Engineer: The site includes the very first residue of the target, its N-terminal methionine. The target is a HypC/HybG/HupF family hydrogenase formation chaperone from an Acidimicrobiia bacterium, possibly just one domain of it, and the binder is an antibody Fv.

Target: MCIGVPGQIVSISEAHAIVDFNGTSRNVSLLTLPEALAGDWIIAHSGFAVKRISPEEATESIKYLVDALDGPDVGSNTEGSIV

Starting design: VH: EVQLQQSGAELVRPGASVKLSCTTSGFTITDLFIHWVKQRPEQGLEWIGRLFALPGDTKYDPKFQGKATITVDTSSNTAYLHLSSLTSEDTAVYYCDGETDDDWVDYWGPGTSVTVSS VL: DIVMTQSPSSLTVTTGEKVTMTCKSSQSSENSLLFGLSTTWYQQKPGQSPKLLIYWAKVRASGVPDRFTGSGSGTDFTLSISGVQAEDLAVYYCQNAEGDIYTFGAGTKLELK

Structure prediction before any mutation:
Amino acid sequence: MCIGVPGQIVSISEAHAIVDFNGTSRNVSLLTLPEALAGDWIIAHSGFAVKRISPEEATESIKYLVDALDGPDVGSNTEGSIV
Amino acid sequence: EVQLQQSGAELVRPGASVKLSCTTSGFTITDLFIHWVKQRPEQGLEWIGRLFALPGDTKYDPKFQGKATITVDTSSNTAYLHLSSLTSEDTAVYYCDGETDDDWVDYWGPGTSVTVSS
Amino acid sequence: DIVMTQSPSSLTVTTGEKVTMTCKSSQSSENSLLFGLSTTWYQQKPGQSPKLLIYWAKVRASGVPDRFTGSGSGTDFTLSISGVQAEDLAVYYCQNAEGDIYTFGAGTKLELK
Repeated sequence: MCIGVPGQIVSISEAHAIVDFNGTSRNVSLLTLPEALAGDWIIAHSGFAVKRISPEEATESIKYLVDALDGPDVGSNTEGSIV
Repeated sequence: EVQLQQSGAELVRPGASVKLSCTTSGFTITDLFIHWVKQRPEQGLEWIGRLFALPGDTKYDPKFQGKATITVDTSSNTAYLHLSSLTSEDTAVYYCDGETDDDWVDYWGPGTSVTVSS
Repeated sequence: DIVMTQSPSSLTVTTGEKVTMTCKSSQSSENSLLFGLSTTWYQQKPGQSPKLLIYWAKVRASGVPDRFTGSGSGTDFTLSISGVQAEDLAVYYCQNAEGDIYTFGAGTKLELK
């Protein structure tokens, strides 16, 4: 089914967070992760922050996502001028 | 190791109800999203709905509203699919699928065959 | 709601051939957290439960042979099998989600001569 997506909390307001997913921000519910803080890495699934992850776990997960975005044959560039 | 165990085959009459079970081992069910999927004989997969057991949050495909209800008993690590007002269209194999929030994979049960016979 | 259209409905090939099947979604997942990589591929062998094959359109699940390649983004996705083997006899389903509703394609049946 849908696999959870790693993101970093940018800001928190009430029971919600703005989370950065590789340059795209989305609003995510903190109902199931009320202890989360800004700067935390999390897994988002179905609009919920479901788990905090360590920076090491986040790096590994982001590696798979970035590899999928770039692909073996992606060059580049303008669209592909990725920071 | 994560495993999903499903209840045995059901032979039921039209108009009856049935309650199918899906028991998890290797994970606590509150760590999972549990999906139910229908497959009619020689046909494709149809998503029925899912449960996020921790908050008790459910979602259903509109086609199954009023037909299917997903519940959970967290103390027994068991999710249930209740099917009501059975017709021949409900004759199918019903799979449970568990996905964790940190595993990047999902785990499928073996399926439960339901036969609705007049 | 999203509709997933798979083609072809079936393929008949000999071992060693390359096969390609497609999956098209009725809309781009503009709110998708997966940046247009929202498609999952499942393999279902006769008499078995479905098995995860590809996630995020392109990432092979653990234990999946490298002859399976997922590609595409947005609305158009492809599963390719290089050098088809006898154990690849299965139905292949694409699956996507939008608005927390999950939808399978109708499947592509792979048969061997």

How should I read your answers?

Analyst: Every structure and binding outcome here is predicted, and none is measured. H: and L: mark the binder's heavy and light chains, numbered sequentially, and unprefixed residues are the target's. Each step is compared with the current lead, initially the starting design.

Engineer: H:His35 in CDR-H1 rests against Met1, and L:Val59 in CDR-L2 grazes Tyr64 and Ala68. With glutamine in place of H:His35 and phenylalanine in place of L:Val59, would binding get stronger?

Analyst: No, it is predicted to weaken sharply. No reliable bound arrangement emerges. Disturbed packing around Met1 or crowding near Tyr64 could be responsible.

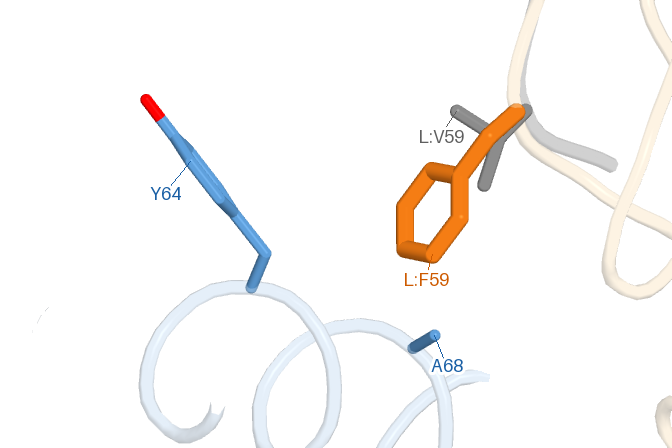
Phenylalanine in place of L:Val59 near Tyr64 and Ala68, with the old side chain gray, the new one orange and target residues blue. Dashes in these pictures mark polar contacts in a single prediction; a bond that most other predictions lack is treated as absent in the text.

Engineer: H:Asp57 in CDR-H2 lies against Phe48. Is alanine in its place worth pursuing?

Analyst: No, predicted binding is worse. Alanine still touches Phe48, but the binder shifts, parting H:Trp104 from Ile43 and breaking the hydrogen bond from L:Asp100 to Ser46. The aspartate may help hold the pose.

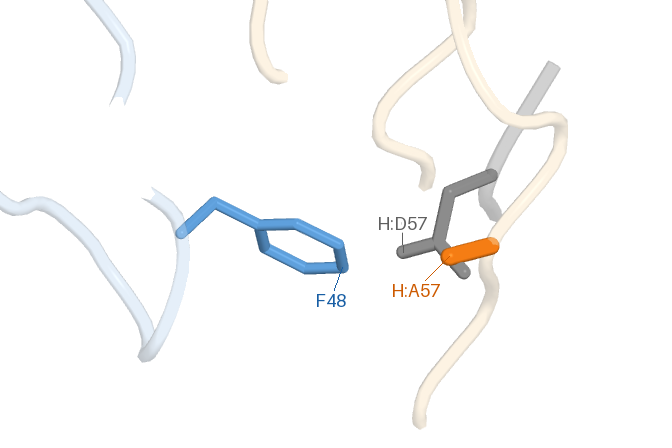
Alanine in place of H:Asp57, beside Phe48.

Engineer: L:Thr40 in CDR-L1 has no lasting target contact, while L:Asp100 in CDR-L3 hydrogen-bonds to Ser46. Does affinity rise or fall with valine in place of L:Thr40 and asparagine in place of L:Asp100?

Analyst: Neither; predicted affinity is conserved. Valine brushes Cys2, and asparagine only leans on Ser46. In the shifted pose H:Arg50 bonds to Ser46 instead, perhaps compensating.

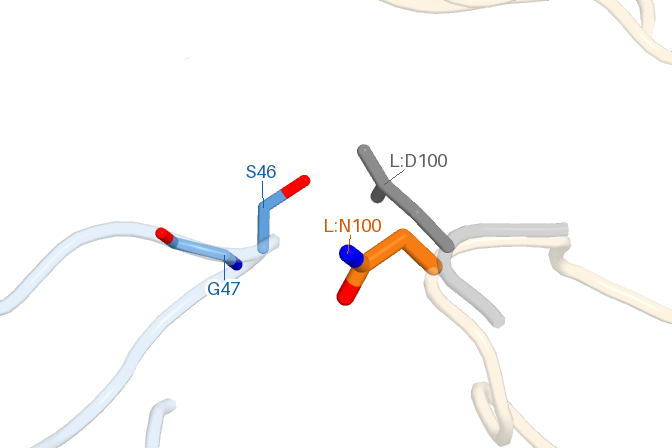
Asparagine in place of L:Asp100 near Ser46 and Gly47, with the old binder laid onto the new pose.

Engineer: H:Phe33 in CDR-H1 covers His45, Ser46 and Val50. Would glutamate in its place strengthen binding, together with tyrosine in place of L:Asp100, the Ser46 partner?

Analyst: No, the prediction is much weaker, with no convincing complex. Trading a ring for a charge probably hurts, though the bulky tyrosine may too.

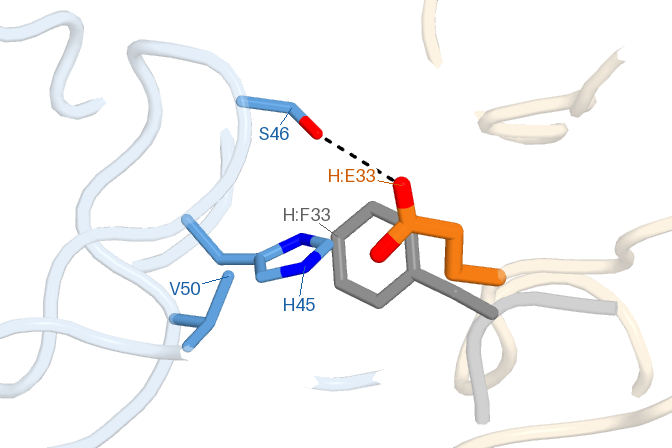
Glutamate in place of H:Phe33, with His45, Ser46 and Val50.

Engineer: Is leucine in place of that same H:Phe33 worth pursuing, with leucine in place of H:Val105, a CDR-H3 residue with no steady target contact?

Analyst: No, predicted binding is far worse, and the pose is uncertain. Hydrophobicity alone may not replace a flat ring, but the CDR-H3 substitution clouds that reading.

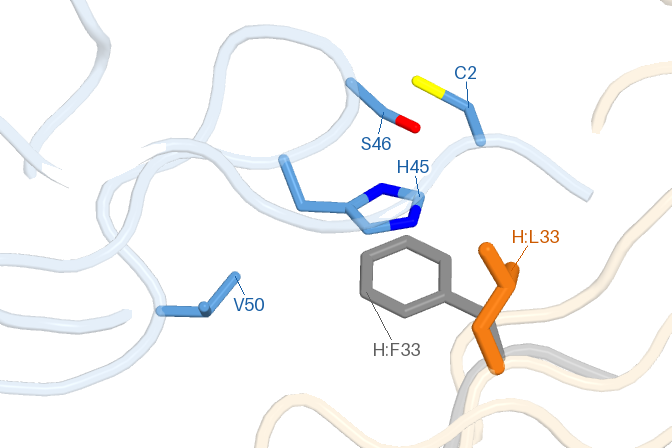
Leucine in place of H:Phe33, laid onto the earlier pose near Cys2, His45, Ser46 and Val50.

Engineer: L:Leu34 in CDR-L1 sits against Val5. Does valine in its place gain or lose affinity?

Analyst: Neither, by prediction. The shorter side chain hardly reaches Val5, suggesting that this contact contributes little.

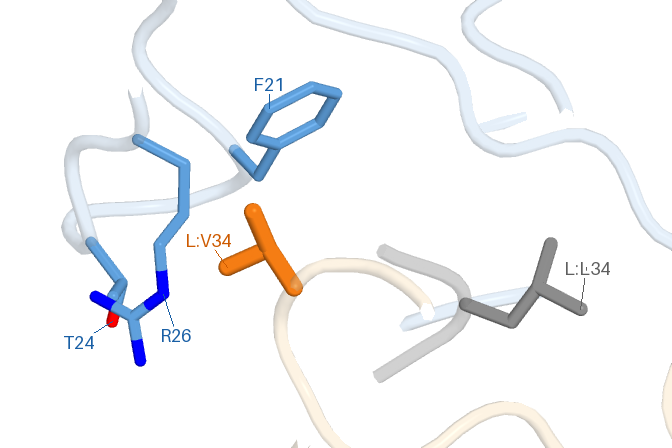
Valine in place of L:Leu34 near Phe21, Thr24 and Arg26, with the old binder laid onto the new pose.

Engineer: L:Ser32 in the same loop has no consistent target contact. If the binder carried leucine in its place, would binding strengthen?

Analyst: No, it is expected to stay about the same. Leucine meets Arg26, but a charged, flexible neighbour probably offers little hydrophobic reward. The starting design remains the current lead.

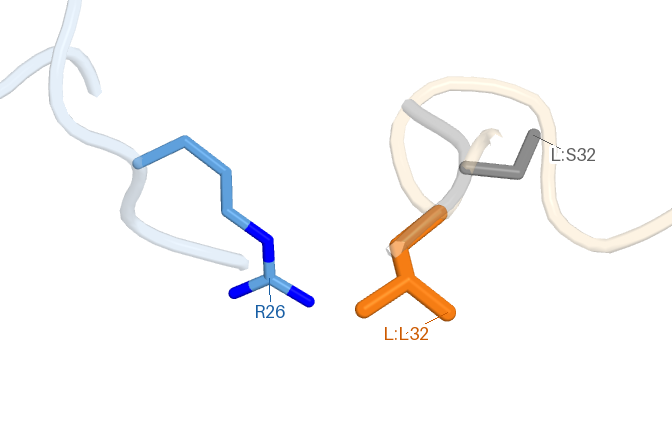
Leucine in place of L:Ser32, beside Arg26.

Engineer: H:Phe52 in CDR-H2 contacts Thr32, Phe48 and Val50, and L:Val59 skims Tyr64 and Ala68. Is tyrosine in place of H:Phe52, with lysine in place of L:Val59, worth pursuing?

Analyst: Yes, it is predicted to bind better, and both substitutions enter the current lead. Tyrosine keeps the ring's contacts, lysine lies along Tyr64, and CDR-L1 picks up Thr24 and Leu69. Lysine's reach and tyrosine's hydroxyl could each help; this step cannot separate them.

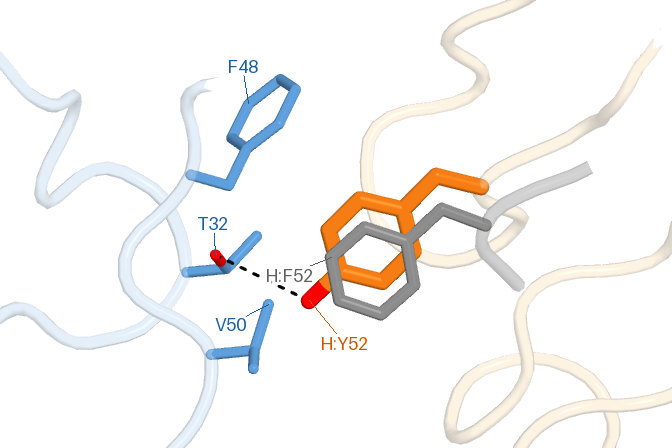
Tyrosine in place of H:Phe52, with Thr32, Phe48 and Val50.

Engineer: H:Glu99 in CDR-H3 touches Met1 and hydrogen-bonds to His45 and the Cys2 backbone. Does valine in its place gain or lose affinity?

Analyst: It gains predicted affinity and joins the current lead. Valine nestles against His45, H:His35 takes over hydrogen bonding to that residue, and H:Phe33 adds Ser46 and Phe48. The glutamate's bonds may not have repaid the cost of burying its charge.

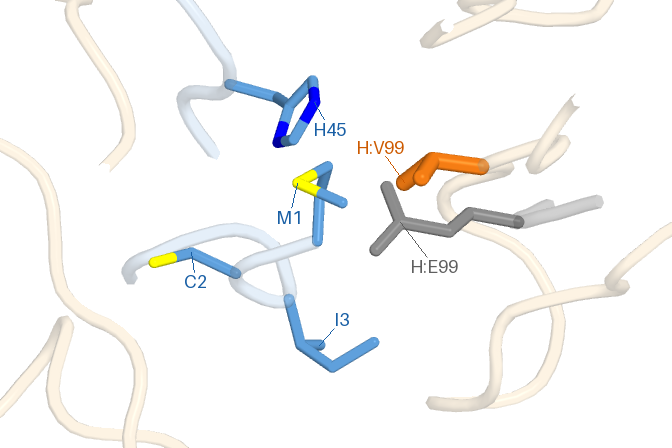
Valine in place of H:Glu99, with Met1, Cys2, Ile3 and His45.

Engineer: H:Asp106 in CDR-H3 hydrogen-bonds to the Met1 backbone, and L:Glu98 in CDR-L3 just reaches Arg26. Would arginine in place of H:Asp106 and leucine in place of L:Glu98 strengthen binding?

Analyst: No, modelled binding weakens greatly, leaving no trustworthy pose. A free N-terminus can carry positive charge, which would suit aspartate and repel arginine. Losing the glutamate may also matter.

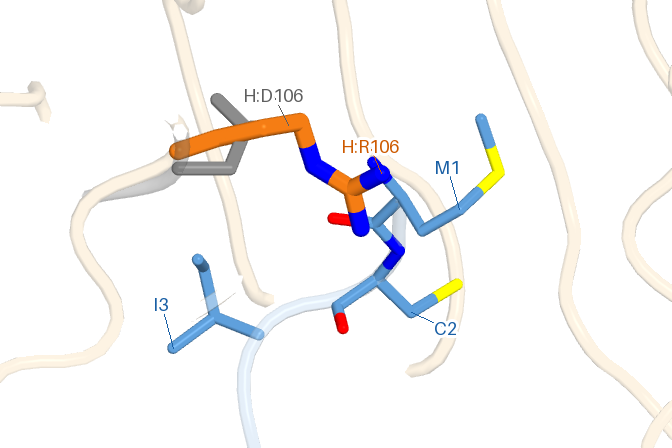
Arginine in place of H:Asp106, laid onto the earlier pose near Met1, Cys2 and Ile3.

Engineer: In the current lead, H:Tyr52 touches Thr32 and Phe48 and now hydrogen-bonds to Thr32. Is phenylalanine in its place worth pursuing?

Analyst: No, predicted binding is far worse. The ring still fits and regains Val50, but the bond is gone and H:Pro55 leaves Thr32. A new salt bridge from L:Lys59 to Glu60 does not compensate. Only the hydroxyl is removed, so it appears important in this background.

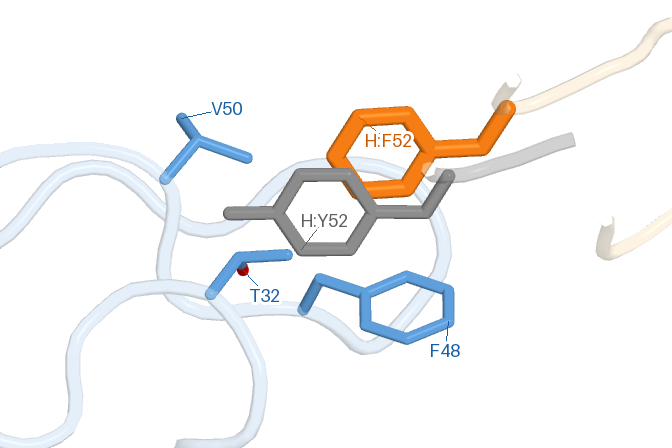
Phenylalanine in place of H:Tyr52, with Thr32, Phe48 and Val50.

Engineer: Neither L:Phe35 nor L:Gly36 in CDR-L1 touches the target steadily now. Does affinity rise or fall with tyrosine in place of L:Phe35 and proline in place of L:Gly36?

Analyst: Neither; computed affinity holds, and the current lead stays. Tyrosine finds no stable partner. Proline reaches Leu65 and Leu69, while L:Leu34 loses Thr24, possibly an even trade.

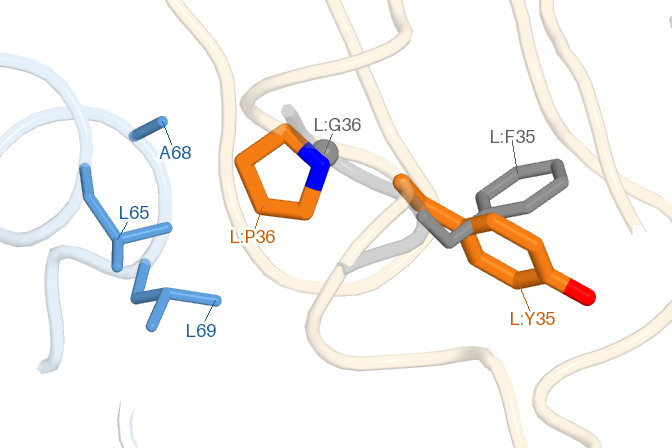
Tyrosine in place of L:Phe35 and proline in place of L:Gly36, near Leu65, Ala68 and Leu69.

Engineer: H:Phe33 spans His45, Ser46, Phe48 and Val50. L:Trp56 in CDR-L2 rests on Pro6 and Ser61 and hydrogen-bonds to the Gly4 backbone. Would asparagine in place of H:Phe33 and serine in place of L:Trp56 strengthen binding?

Analyst: No, it is predicted to fall steeply, with no dependable docking. Small polar side chains probably leave gaps where both rings sat, though their shares of the loss are unknown.

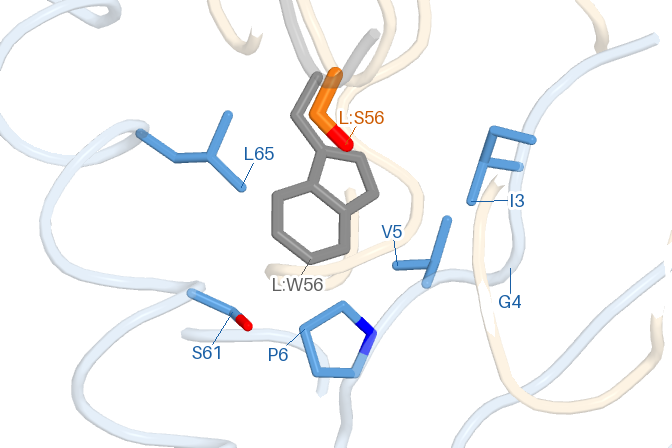
Serine in place of L:Trp56, laid onto the earlier pose near Gly4, Pro6 and Ser61.

Engineer: L:Tyr102 in CDR-L3 touches Met1 and Cys2. Is phenylalanine in its place worth pursuing, alongside tyrosine in place of H:Asp106, which bonds to the Met1 backbone?

Analyst: No, expected binding is much worse, and the placement is unreliable. Both substitutions alter the pocket around Met1. Removing the aspartate again accompanies a large loss, but never as a lone change.

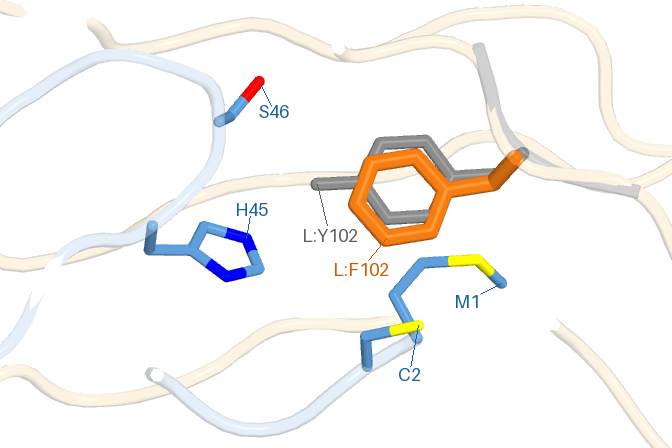
Phenylalanine in place of L:Tyr102, laid onto the earlier pose near Met1, Cys2, His45 and Ser46.

Engineer: L:Leu37 in CDR-L1 contacts Val5 and Leu65. Does affinity rise or fall with isoleucine in its place, plus glutamate in place of H:Phe33 on the His45 patch?

Analyst: Predicted affinity drops heavily. Isoleucine keeps only Leu65. Glutamate hydrogen-bonds to His45 and Ser46 but gives up Phe48 and Val50, and the bonds from H:His35 to His45, H:Arg50 to Ser46 and H:Tyr52 to Thr32 disappear. New polar contacts seem a poor exchange for the ring, although isoleucine may contribute.

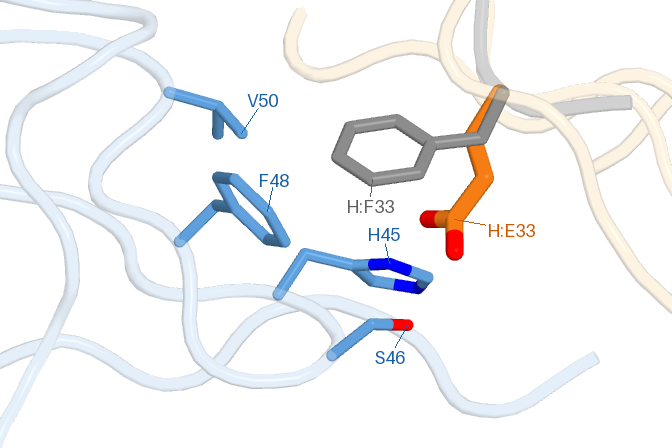
Glutamate in place of H:Phe33, with His45, Ser46, Phe48 and Val50.

Engineer: In CDR-L1, L:Gly36 has no steady contact and L:Ser38 lightly touches Cys2 and Val5. Would proline in place of L:Gly36 and threonine in place of L:Ser38 strengthen binding?

Analyst: Yes, it is predicted to get stronger, and both enter the current lead. Proline meets Ala68, threonine keeps the light contacts, and L:Leu33 gains a backbone hydrogen bond to Asn22 and touches Gly23. The pair may stiffen the loop in a useful shape. Proline brought no gain alongside L:Tyr35, so it cannot take sole credit.

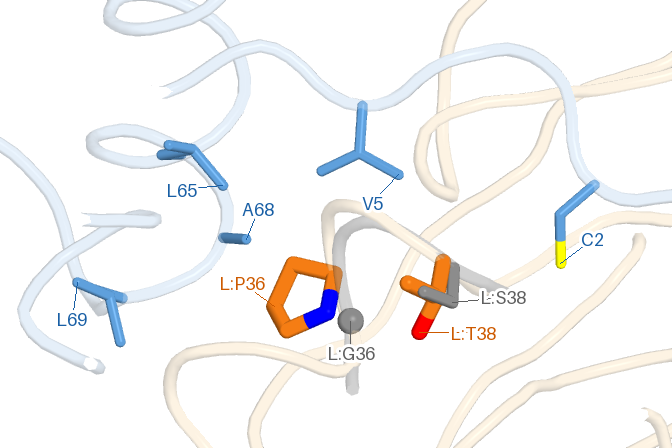
Proline in place of L:Gly36 and threonine in place of L:Ser38, near Cys2, Val5, Leu65, Ala68 and Leu69.

Engineer: H:Asp57 still lies against Phe48. Is asparagine in its place worth pursuing?

Analyst: No, predicted binding is far worse. Asparagine retains Phe48, yet H:Tyr52 loses its bond to Thr32, and H:Leu54 and H:Pro55 pull away from that residue. Since alanine also loses ground, the carboxylate may help organise CDR-H2, though its own target contact does not explain this.

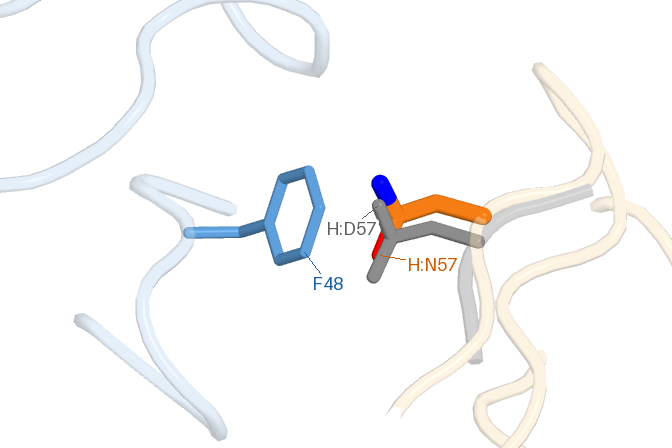
Asparagine in place of H:Asp57, beside Phe48.

Engineer: Which design is best overall?

Analyst: The current lead, carrying H:Tyr52, H:Val99, L:Pro36, L:Thr38 and L:Lys59. Its predicted binding is far better than the starting design's, and its modelled interface is confident.

Final design: VH: EVQLQQSGAELVRPGASVKLSCTTSGFTITDLFIHWVKQRPEQGLEWIGRLYALPGDTKYDPKFQGKATITVDTSSNTAYLHLSSLTSEDTAVYYCDGVTDDDWVDYWGPGTSVTVSS VL: DIVMTQSPSSLTVTTGEKVTMTCKSSQSSENSLLFPLTTTWYQQKPGQSPKLLIYWAKKRASGVPDRFTGSGSGTDFTLSISGVQAEDLAVYYCQNAEGDIYTFGAGTKLELK

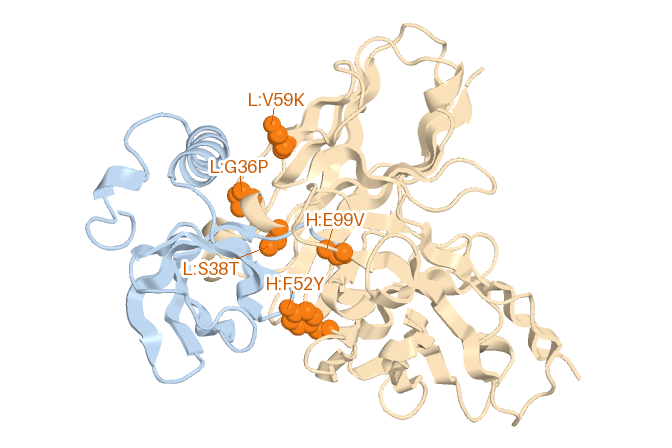
The final complex, with the target pale blue, the binder pale orange and side chains that differ from the start as orange spheres.

Engineer: What does this target want from a binder?

Analyst: The predictions favor enclosing Met1 between the chains, with rings such as H:His35, H:Trp108, L:Tyr102 and L:Phe104 around it and H:Asp97, H:Asp106 and L:Tyr42 bonding to its backbone. Around His45, they favor the aromatic H:Phe33 and the small, nonpolar H:Val99. Thr32 and Phe48 suit the hydroxyl and ring of H:Tyr52, with aspartate kept at H:57.

Elsewhere, the favored design puts L:Trp56 by Gly4 and Pro6, the long L:Lys59 along Tyr64, and L:Pro36 with L:Thr38 in CDR-L1, though none is tested alone. Leucine at L:32 or valine at L:34 changes little.

The clearest things to avoid are removing the H:Tyr52 hydroxyl, neutralising H:Asp57 and returning glutamate to H:99. Paired substitutions also argue, less directly, against replacing H:Phe33 or disturbing the Met1 pocket.